# Mutating a minibinder against ferrous iron transport protein A

The target was ferrous iron transport protein A from Bacillota.

Target sequence: MYDNLTSLSSLSLGKVGKIKSLQCDGMLRRRMLDLGLIDDTVIEALYKSPSGDPTAYYVRGAVIAIRSEEAEKILVELN

Starting binder sequence: HDKDKYITAIARIEKEGDLWALNVDLIFHEGDEKWVMPMSMRRKTKAEVEKFLSDLLELVAGDDLEGVTLYQ

Predicted starting complex, target first:
Amino acid sequence: MYDNLTSLSSLSLGKVGKIKSLQCDGMLRRRMLDLGLIDDTVIEALYKSPSGDPTAYYVRGAVIAIRSEEAEKILVELN
Amino acid sequence: HDKDKYITAIARIEKEGDLWALNVDLIFHEGDEKWVMPMSMRRKTKAEVEKFLSDLLELVAGDDLEGVTLYQ
């Protein structure tokens, strides 16, 4: 149905997505929101650690690392 | 501990003009090897930067964080 929706963890390096929803609650959700991971925000996957996890993202002027277990809870719309 | 994995961080908070900058080097240790993942952000106040650092380290480090060195 929405072929353009995927988890942030599936966003390939160098690609850009737009945050559509956080699939988490409690303190994790609060931290994500405080870090600027809010609805309709553009986010770009930049590079991975040597082990492949976590991945660094560019979002709202910040470079932040997000582990795959958290990133899979963030839905993004691809362009 | 040749297969142990852990994370350390070096964080720097500096005033840059009208903004406060946070630069964090996350250092991933895997055996004898290490890898640095740089992170950065800027905000209008030092308090906002300090809060961002706290939230960032809690999100990314989990149980793997062994230490933080903070320069400010």

Every structure and binding outcome described here was predicted by computation, and none was measured.

## 1. L56M + L59V

The double mutation L56M + L59V left predicted binding essentially unchanged. In the binder's helix, L56 had rested against target I64, whereas methionine only grazed I64 and L35. At binder position 59, valine kept leucine's contact with target L35 and exchanged E70 for L28, R31 and M32. A loss at one position may have offset a gain at the other. The starting design remained the parent, the design on which the next variant was built.

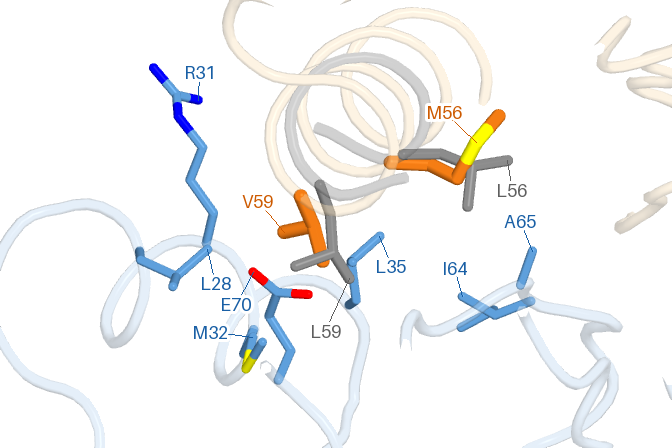
L56M + L59V near target L28, R31, M32, L35 and I64, with old side chains in gray, new ones in orange and target residues in blue. Dashes in these pictures mark polar contacts in a single prediction; the discussion ignores those that don't recur across predictions.

## 2. M39L

With M39L, predicted affinity was higher than the parent's. This position on the binder's third strand faced the target strand carrying V63, I64 and A65, and both side chains lay against those same residues. The contacts therefore did not readily explain the gain, although the branched, less flexible leucine may have fitted the hydrophobic patch better. M39L was carried forward.

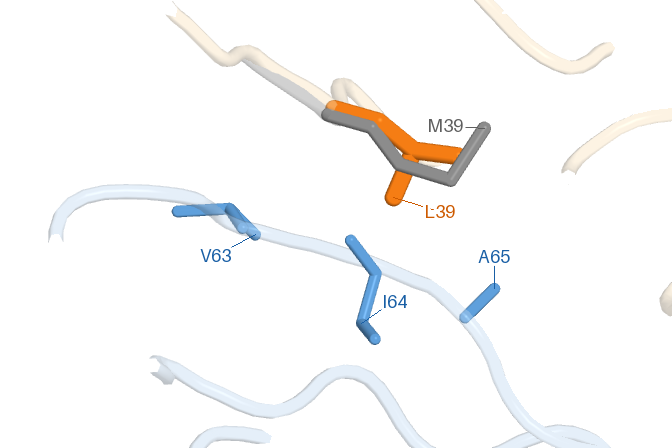
M39L beside target V63, I64 and A65.

## 3. L56V

The L56V variant scored level with the parent. The shorter side chain withdrew from target I64 and only brushed L35, suggesting that leucine's packing at this helix position contributed little. The mutation was not kept.

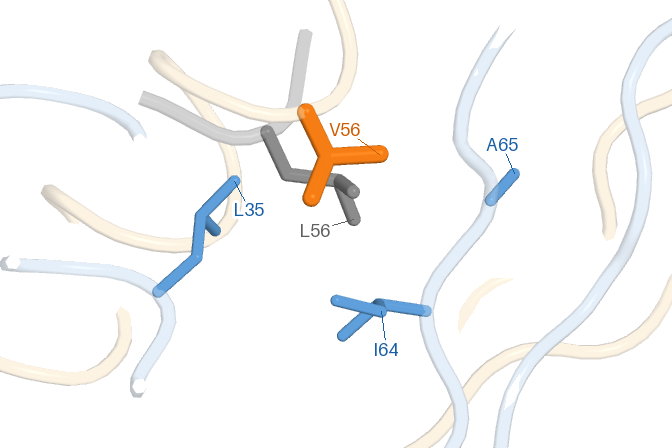
L56V with target L35, I64 and A65.

## 4. W35K

W35K sharply reduced predicted binding. From the binder's third strand, tryptophan had covered target Y47, S49 and P50, where a strand gives way to a loop. A broad aromatic ring suits tyrosine and proline surfaces, and a slender, charged lysine probably could not replace it. The variant could not be placed reliably on the target, so its contacts were unknown. The binder kept W35.

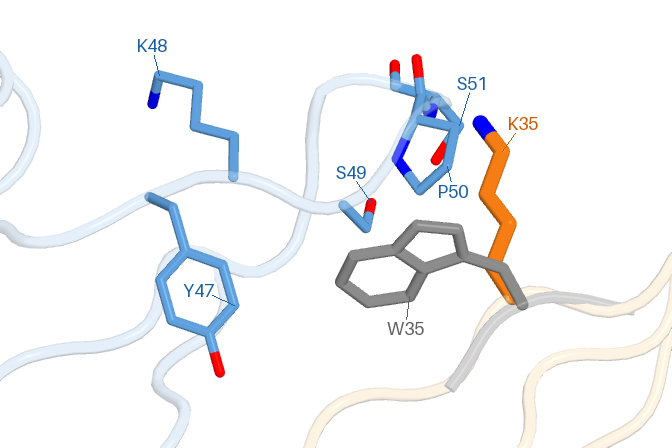
W35K, with the variant laid onto the parent's pose, beside target Y47, K48, S49, P50 and S51.

## 5. L39A

Predicted affinity was far lower with L39A, and no dependable binding arrangement emerged. Alanine's methyl group was presumably too small to cover the surface that leucine had occupied over target V63, I64 and A65. The parent was retained.

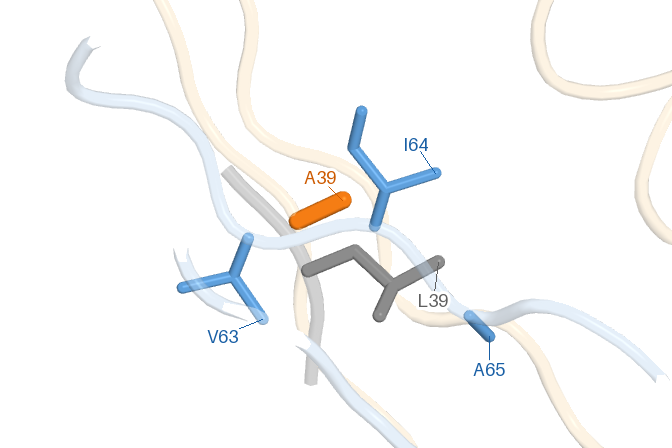
L39A opposite target V63, I64 and A65.

## 6. A61S

A61S made no appreciable difference to predicted binding. Alanine and serine at this helix position both merely skimmed target R67, and the added hydroxyl apparently found no useful partner. The mutation was set aside.

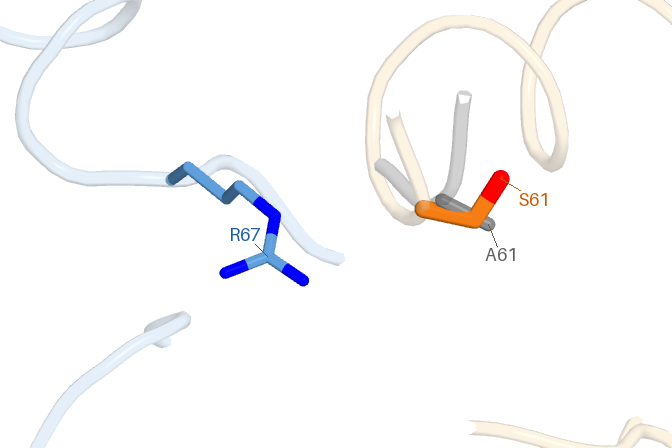
A61S near target R67.

## 7. I7N + L39F

The variant I7N + L39F scored far below the parent. Binder I7, on the first strand, had made no consistent contact with the target, while L39 had sat against target V63, I64 and A65. The variant's placement was too uncertain to assign new contacts. Phenylalanine may have been too bulky for the patch, or asparagine may have disturbed the binder's own fold, and this variant could not separate the two. Neither mutation was kept.

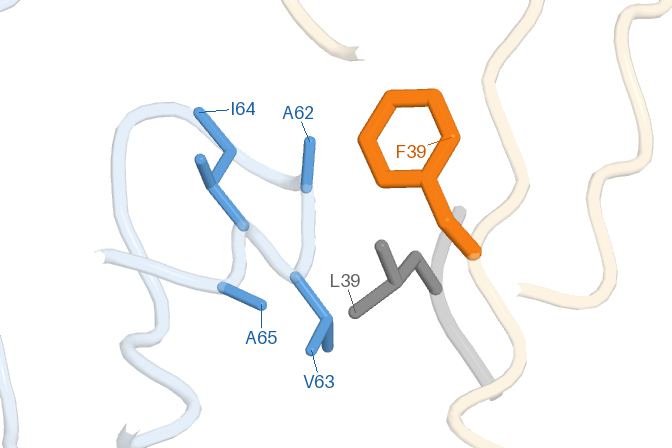
L39F with target A62, V63, I64 and A65.

## 8. L56Q

L56Q greatly improved predicted binding. Glutamine preserved leucine's contact with target I64, reached L35 and formed a hydrogen bond to the backbone of A65. Elsewhere, binder R43 gained a hydrogen bond to the backbone of target D34 and binder E58 a salt bridge with target R31, while binder D55 lost its packing against target L35.

Glutamine can lay its methylene groups along a hydrophobic surface while its amide meets an exposed peptide group. That combination may have helped in this background, though so may the accompanying shifts elsewhere. The variant became the parent.

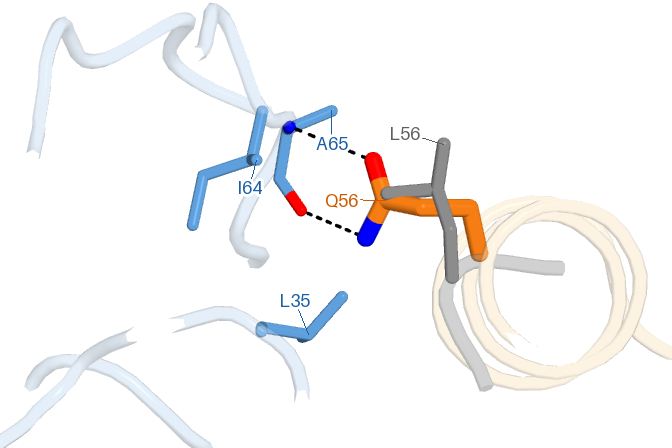
L56Q beside target L35, I64 and A65.

## 9. K51A

With K51A, predicted affinity was lower. The lysine on the binder's helix had formed a salt bridge with D34 on the target's helix, whereas alanine made no lasting contact. Loss of the charge pair was the likely cause, and new packing between binder Q56 and target A65 did not make up for it. The lysine was retained.

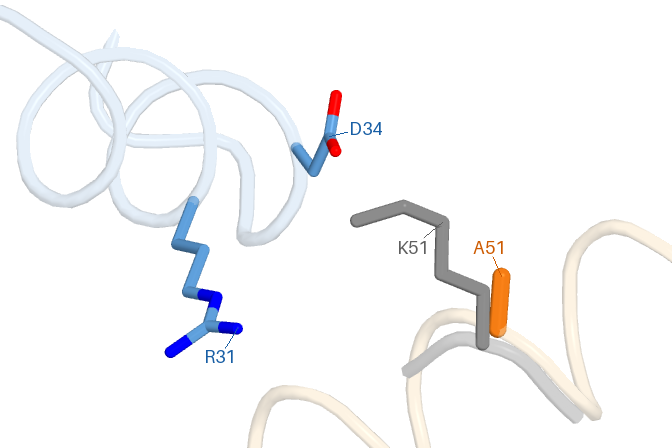
K51A with target R31 and D34.

## 10. K34E

Predicted binding was effectively unchanged by K34E. Neither lysine nor glutamate at this position on the binder's third strand engaged the target consistently, which probably explained why even a charge reversal was tolerated. The parent stayed as it was.

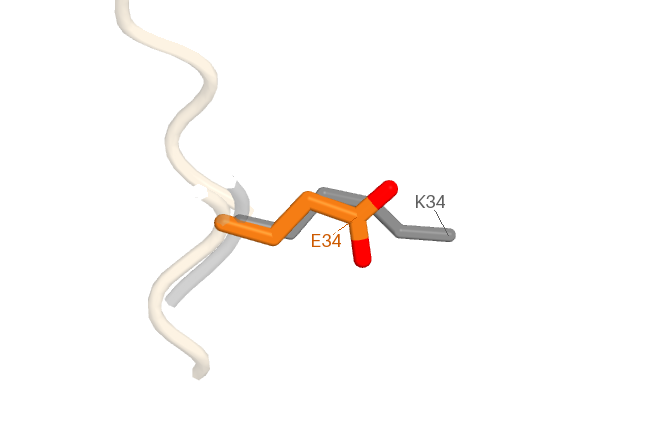
K34E on the binder, with no target residue close enough to be drawn.

## 11. L39F + E58Y

Combining L39F + E58Y strongly reduced predicted binding. Binder F39 still touched target V63 but lost I64 and A65, and the backbone hydrogen bond between neighbouring binder S40 and target V63 disappeared. On the binder's helix, Y58 lay against target L28 and R31 in place of glutamate's salt bridge to R31. Binder R43 also lost its hydrogen bond to target D34.

The ring at position 39 may have pried the paired strands apart, but the missing salt bridge could also have mattered. Both mutations were discarded.

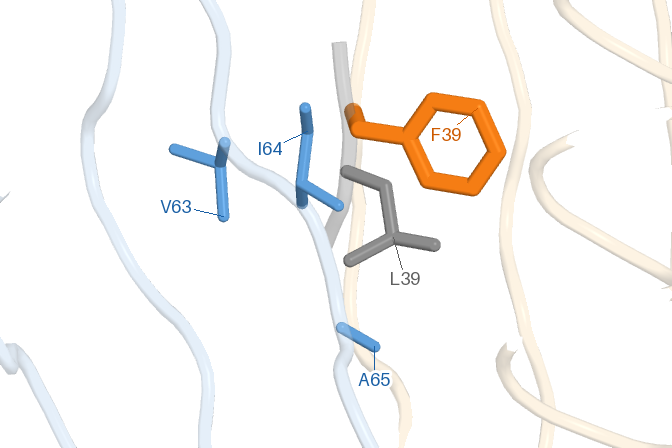
L39F beside target V63, I64 and A65.

## 12. Q56R

The Q56R variant scored far below the parent. Arginine maintained the hydrogen bond to the backbone of target A65 and added a salt bridge with E70, but gave up glutamine's packing against L35 and I64. A long, charged side chain seemed poorly suited to this partly hydrophobic site, even with an acidic partner in reach. Glutamine stayed.

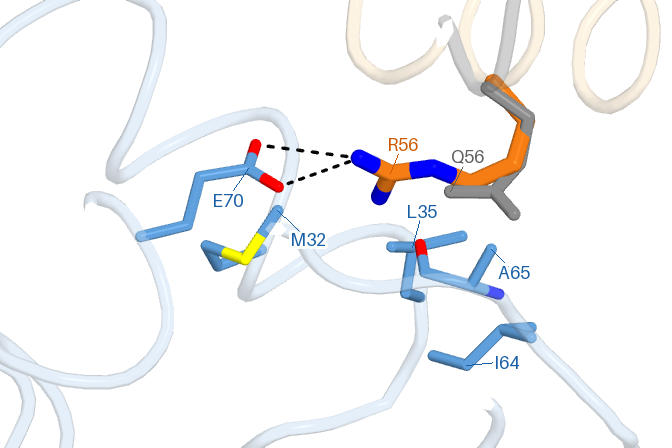
Q56R among target M32, L35, I64, A65 and E70.

## 13. Q56Y

Q56Y gave a much lower predicted affinity. Like glutamine, tyrosine touched target L35 and I64 and hydrogen-bonded to the backbone of A65, so its own contacts did not explain the drop. On the third strand, however, binder M37 lost target S49 and P54, and binder L39 lost target A65. Accommodating the ring may have displaced the binder, at a cost that new contacts elsewhere did not repay. The mutation was dropped.

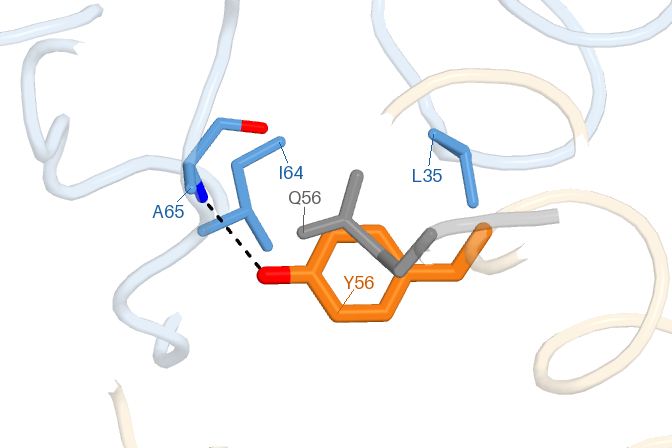
Q56Y with target L35, I64 and A65.

## 14. V60Y

Predicted binding was greatly reduced by V60Y. Valine on the binder's helix had nestled against target A65 while its backbone hydrogen-bonded to target R67. Tyrosine lost both interactions and instead leaned on R67. The salt bridge from binder D55 to target R31 and the hydrogen bond from binder R43 to target D34 also vanished, suggesting that the large ring had shifted the binder. The parent kept V60.

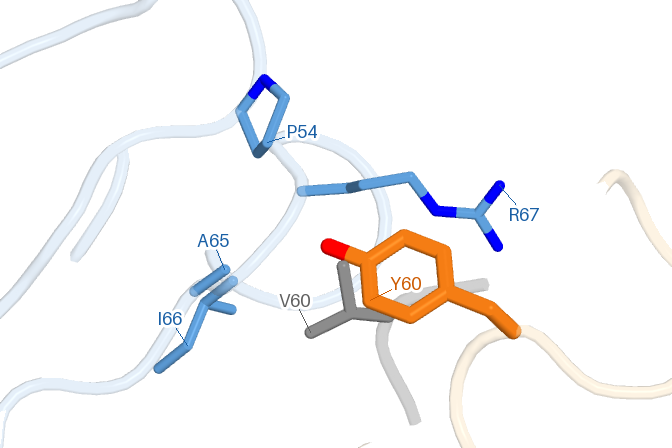
V60Y, with the parent laid onto the variant's pose, near target P54, A65, I66 and R67.

## 15. T69V

T69V scored about the same as the parent. Neither side chain at this position on the binder's fourth strand made persistent contact with the target, so exchanging a hydroxyl for a methyl group presumably had little bearing on the interface. It was not carried forward.

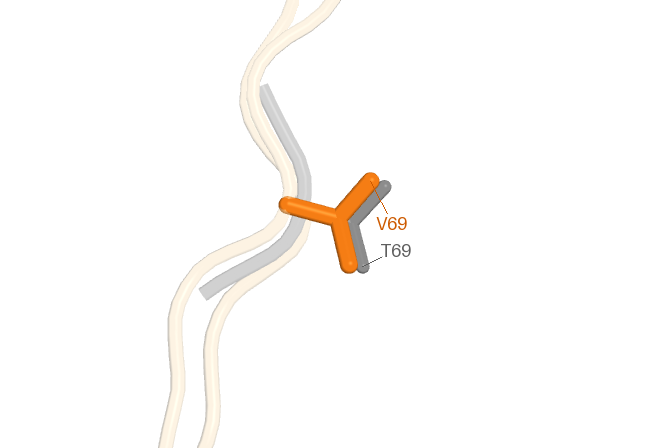
T69V on the binder, with no target residue near enough to be drawn.

## 16. F28W + L39F

For F28W + L39F, predicted affinity was far lower. In the parent, F28 on the binder's second strand had touched target P54, and binder L39 had covered target V63, I64 and A65. With both side chains enlarged, the prediction gave no trustworthy complex. Crowding at either position was plausible, although the earlier variants containing L39F cast suspicion on that mutation. The parent was retained.

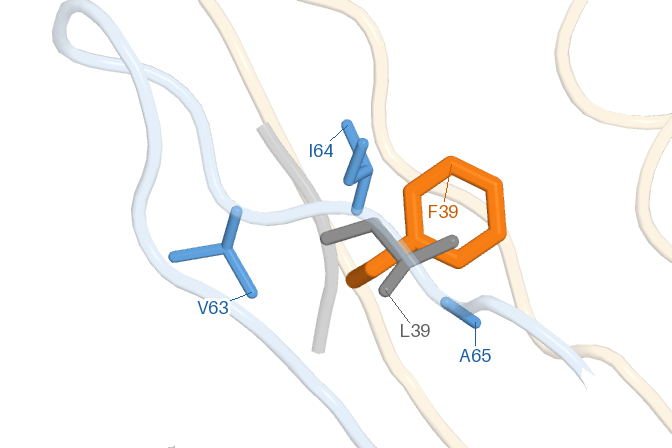
L39F facing target V63, I64 and A65.

## 17. M41A + L59V

The pair M41A + L59V improved predicted binding. On the binder's third strand, alanine largely surrendered methionine's contact with target A62, which binder F52 now touched. On the helix, L59 had met only target M32, whereas valine fitted against R31, M32 and L35. Binder D55 gained packing against target L35 and binder Q56 traded target L35 for A65, while the polar links from binder R43 and E58 to target D34 and R31 were lost.

The smaller side chains may have let the helix settle more comfortably. Neither could be credited alone, since L59V had otherwise appeared only alongside L56M, with no net effect. Both mutations passed into the new parent.

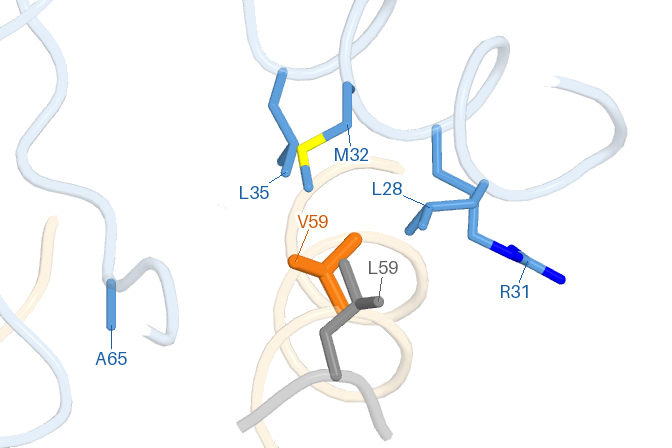
L59V with target L28, R31, M32, L35 and A65.

## 18. Q56L

The reversion Q56L left predicted binding about the same. Leucine kept the contact with target I64 but lost both the packing against A65 and the hydrogen bond to its backbone. Given the large earlier gain from L56Q, the contacts did not explain this result. Glutamine's advantage apparently depended on its surroundings and had faded once M41A + L59V was present. The parent kept Q56.

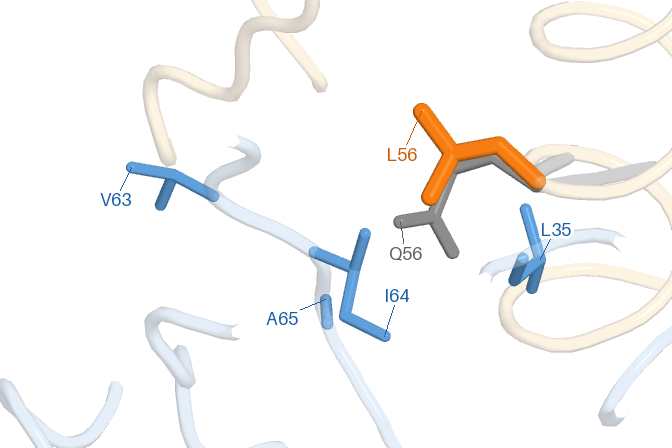
Q56L beside target L35, V63, I64 and A65.

## 19. L39F + V59I

The variant L39F + V59I scored far below the parent. Binder I59 touched target R31, M32 and L35 just as valine had, whereas binder F39 again held on to target V63 while losing I64 and A65. This pointed to phenylalanine as the likelier cause, although L39F was never tested alone. Neither mutation was adopted.

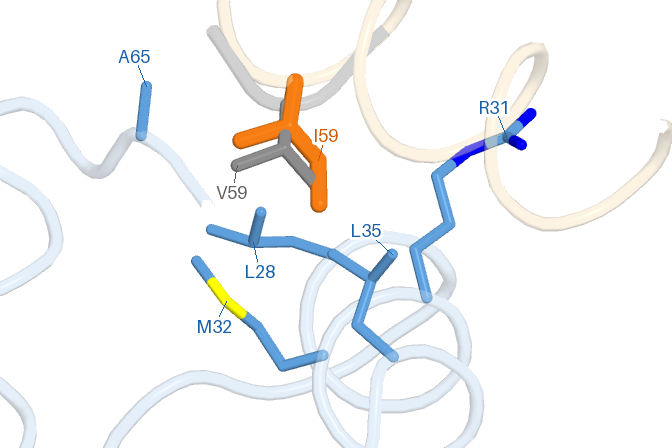
V59I near target L28, R31, M32, L35 and A65.

## The final design and what the target favored

The best design was variant 17, which carried M39L + M41A + L56Q + L59V and had a far higher predicted affinity than the starting binder.

Final binder sequence: HDKDKYITAIARIEKEGDLWALNVDLIFHEGDEKWVMPLSARRKTKAEVEKFLSDQLEVVAGDDLEGVTLYQ

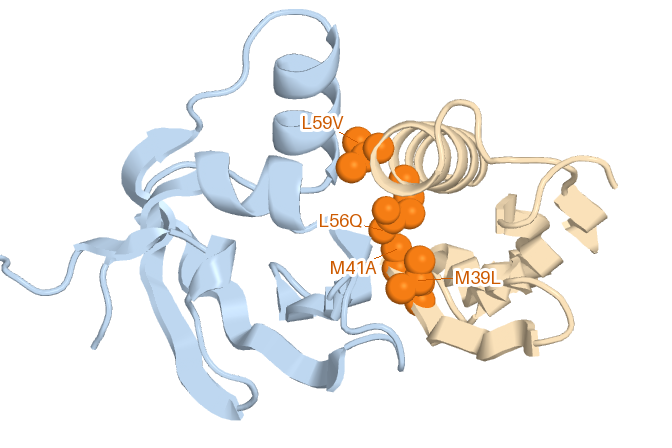
The whole final complex, with the target in pale blue, the binder in pale orange and side chains that differ from the start as orange spheres.

The predictions favored a binder that paired a strand with the target's strand, through the backbones of binder S40 and target V63, and covered the adjoining surface with well-sized hydrophobic side chains. At binder position 39, leucine scored above methionine, while alanine and every variant containing phenylalanine scored far below their parents. Aromatic W35 was strongly preferred to lysine and, with binder M37 and F28, covered the target region from Y47 to A56.

Along the binder's helix, the favored design placed F52 against target L35, A62 and I64, and compact valines at positions 59 and 60 against the target's helix and A65, respectively. Position 56 suited an uncharged side chain of moderate size, with glutamine far ahead of leucine in one background and level with it in the final one. Complementary charges bordered this packing: binder K51 with target D34, binder D55 with target R31, and binder D64 with target R67. Of these, only K51 was mutated, and its positive side chain was preferred to alanine.

The changes to avoid, according to the predictions, were large rings at binder positions 56, 60 and probably 39, arginine at 56, and loss of the W35, L39 or K51 side chains. Mutations at binder positions 34, 61 and 69, which had little or no contact with the target, offered no predicted benefit.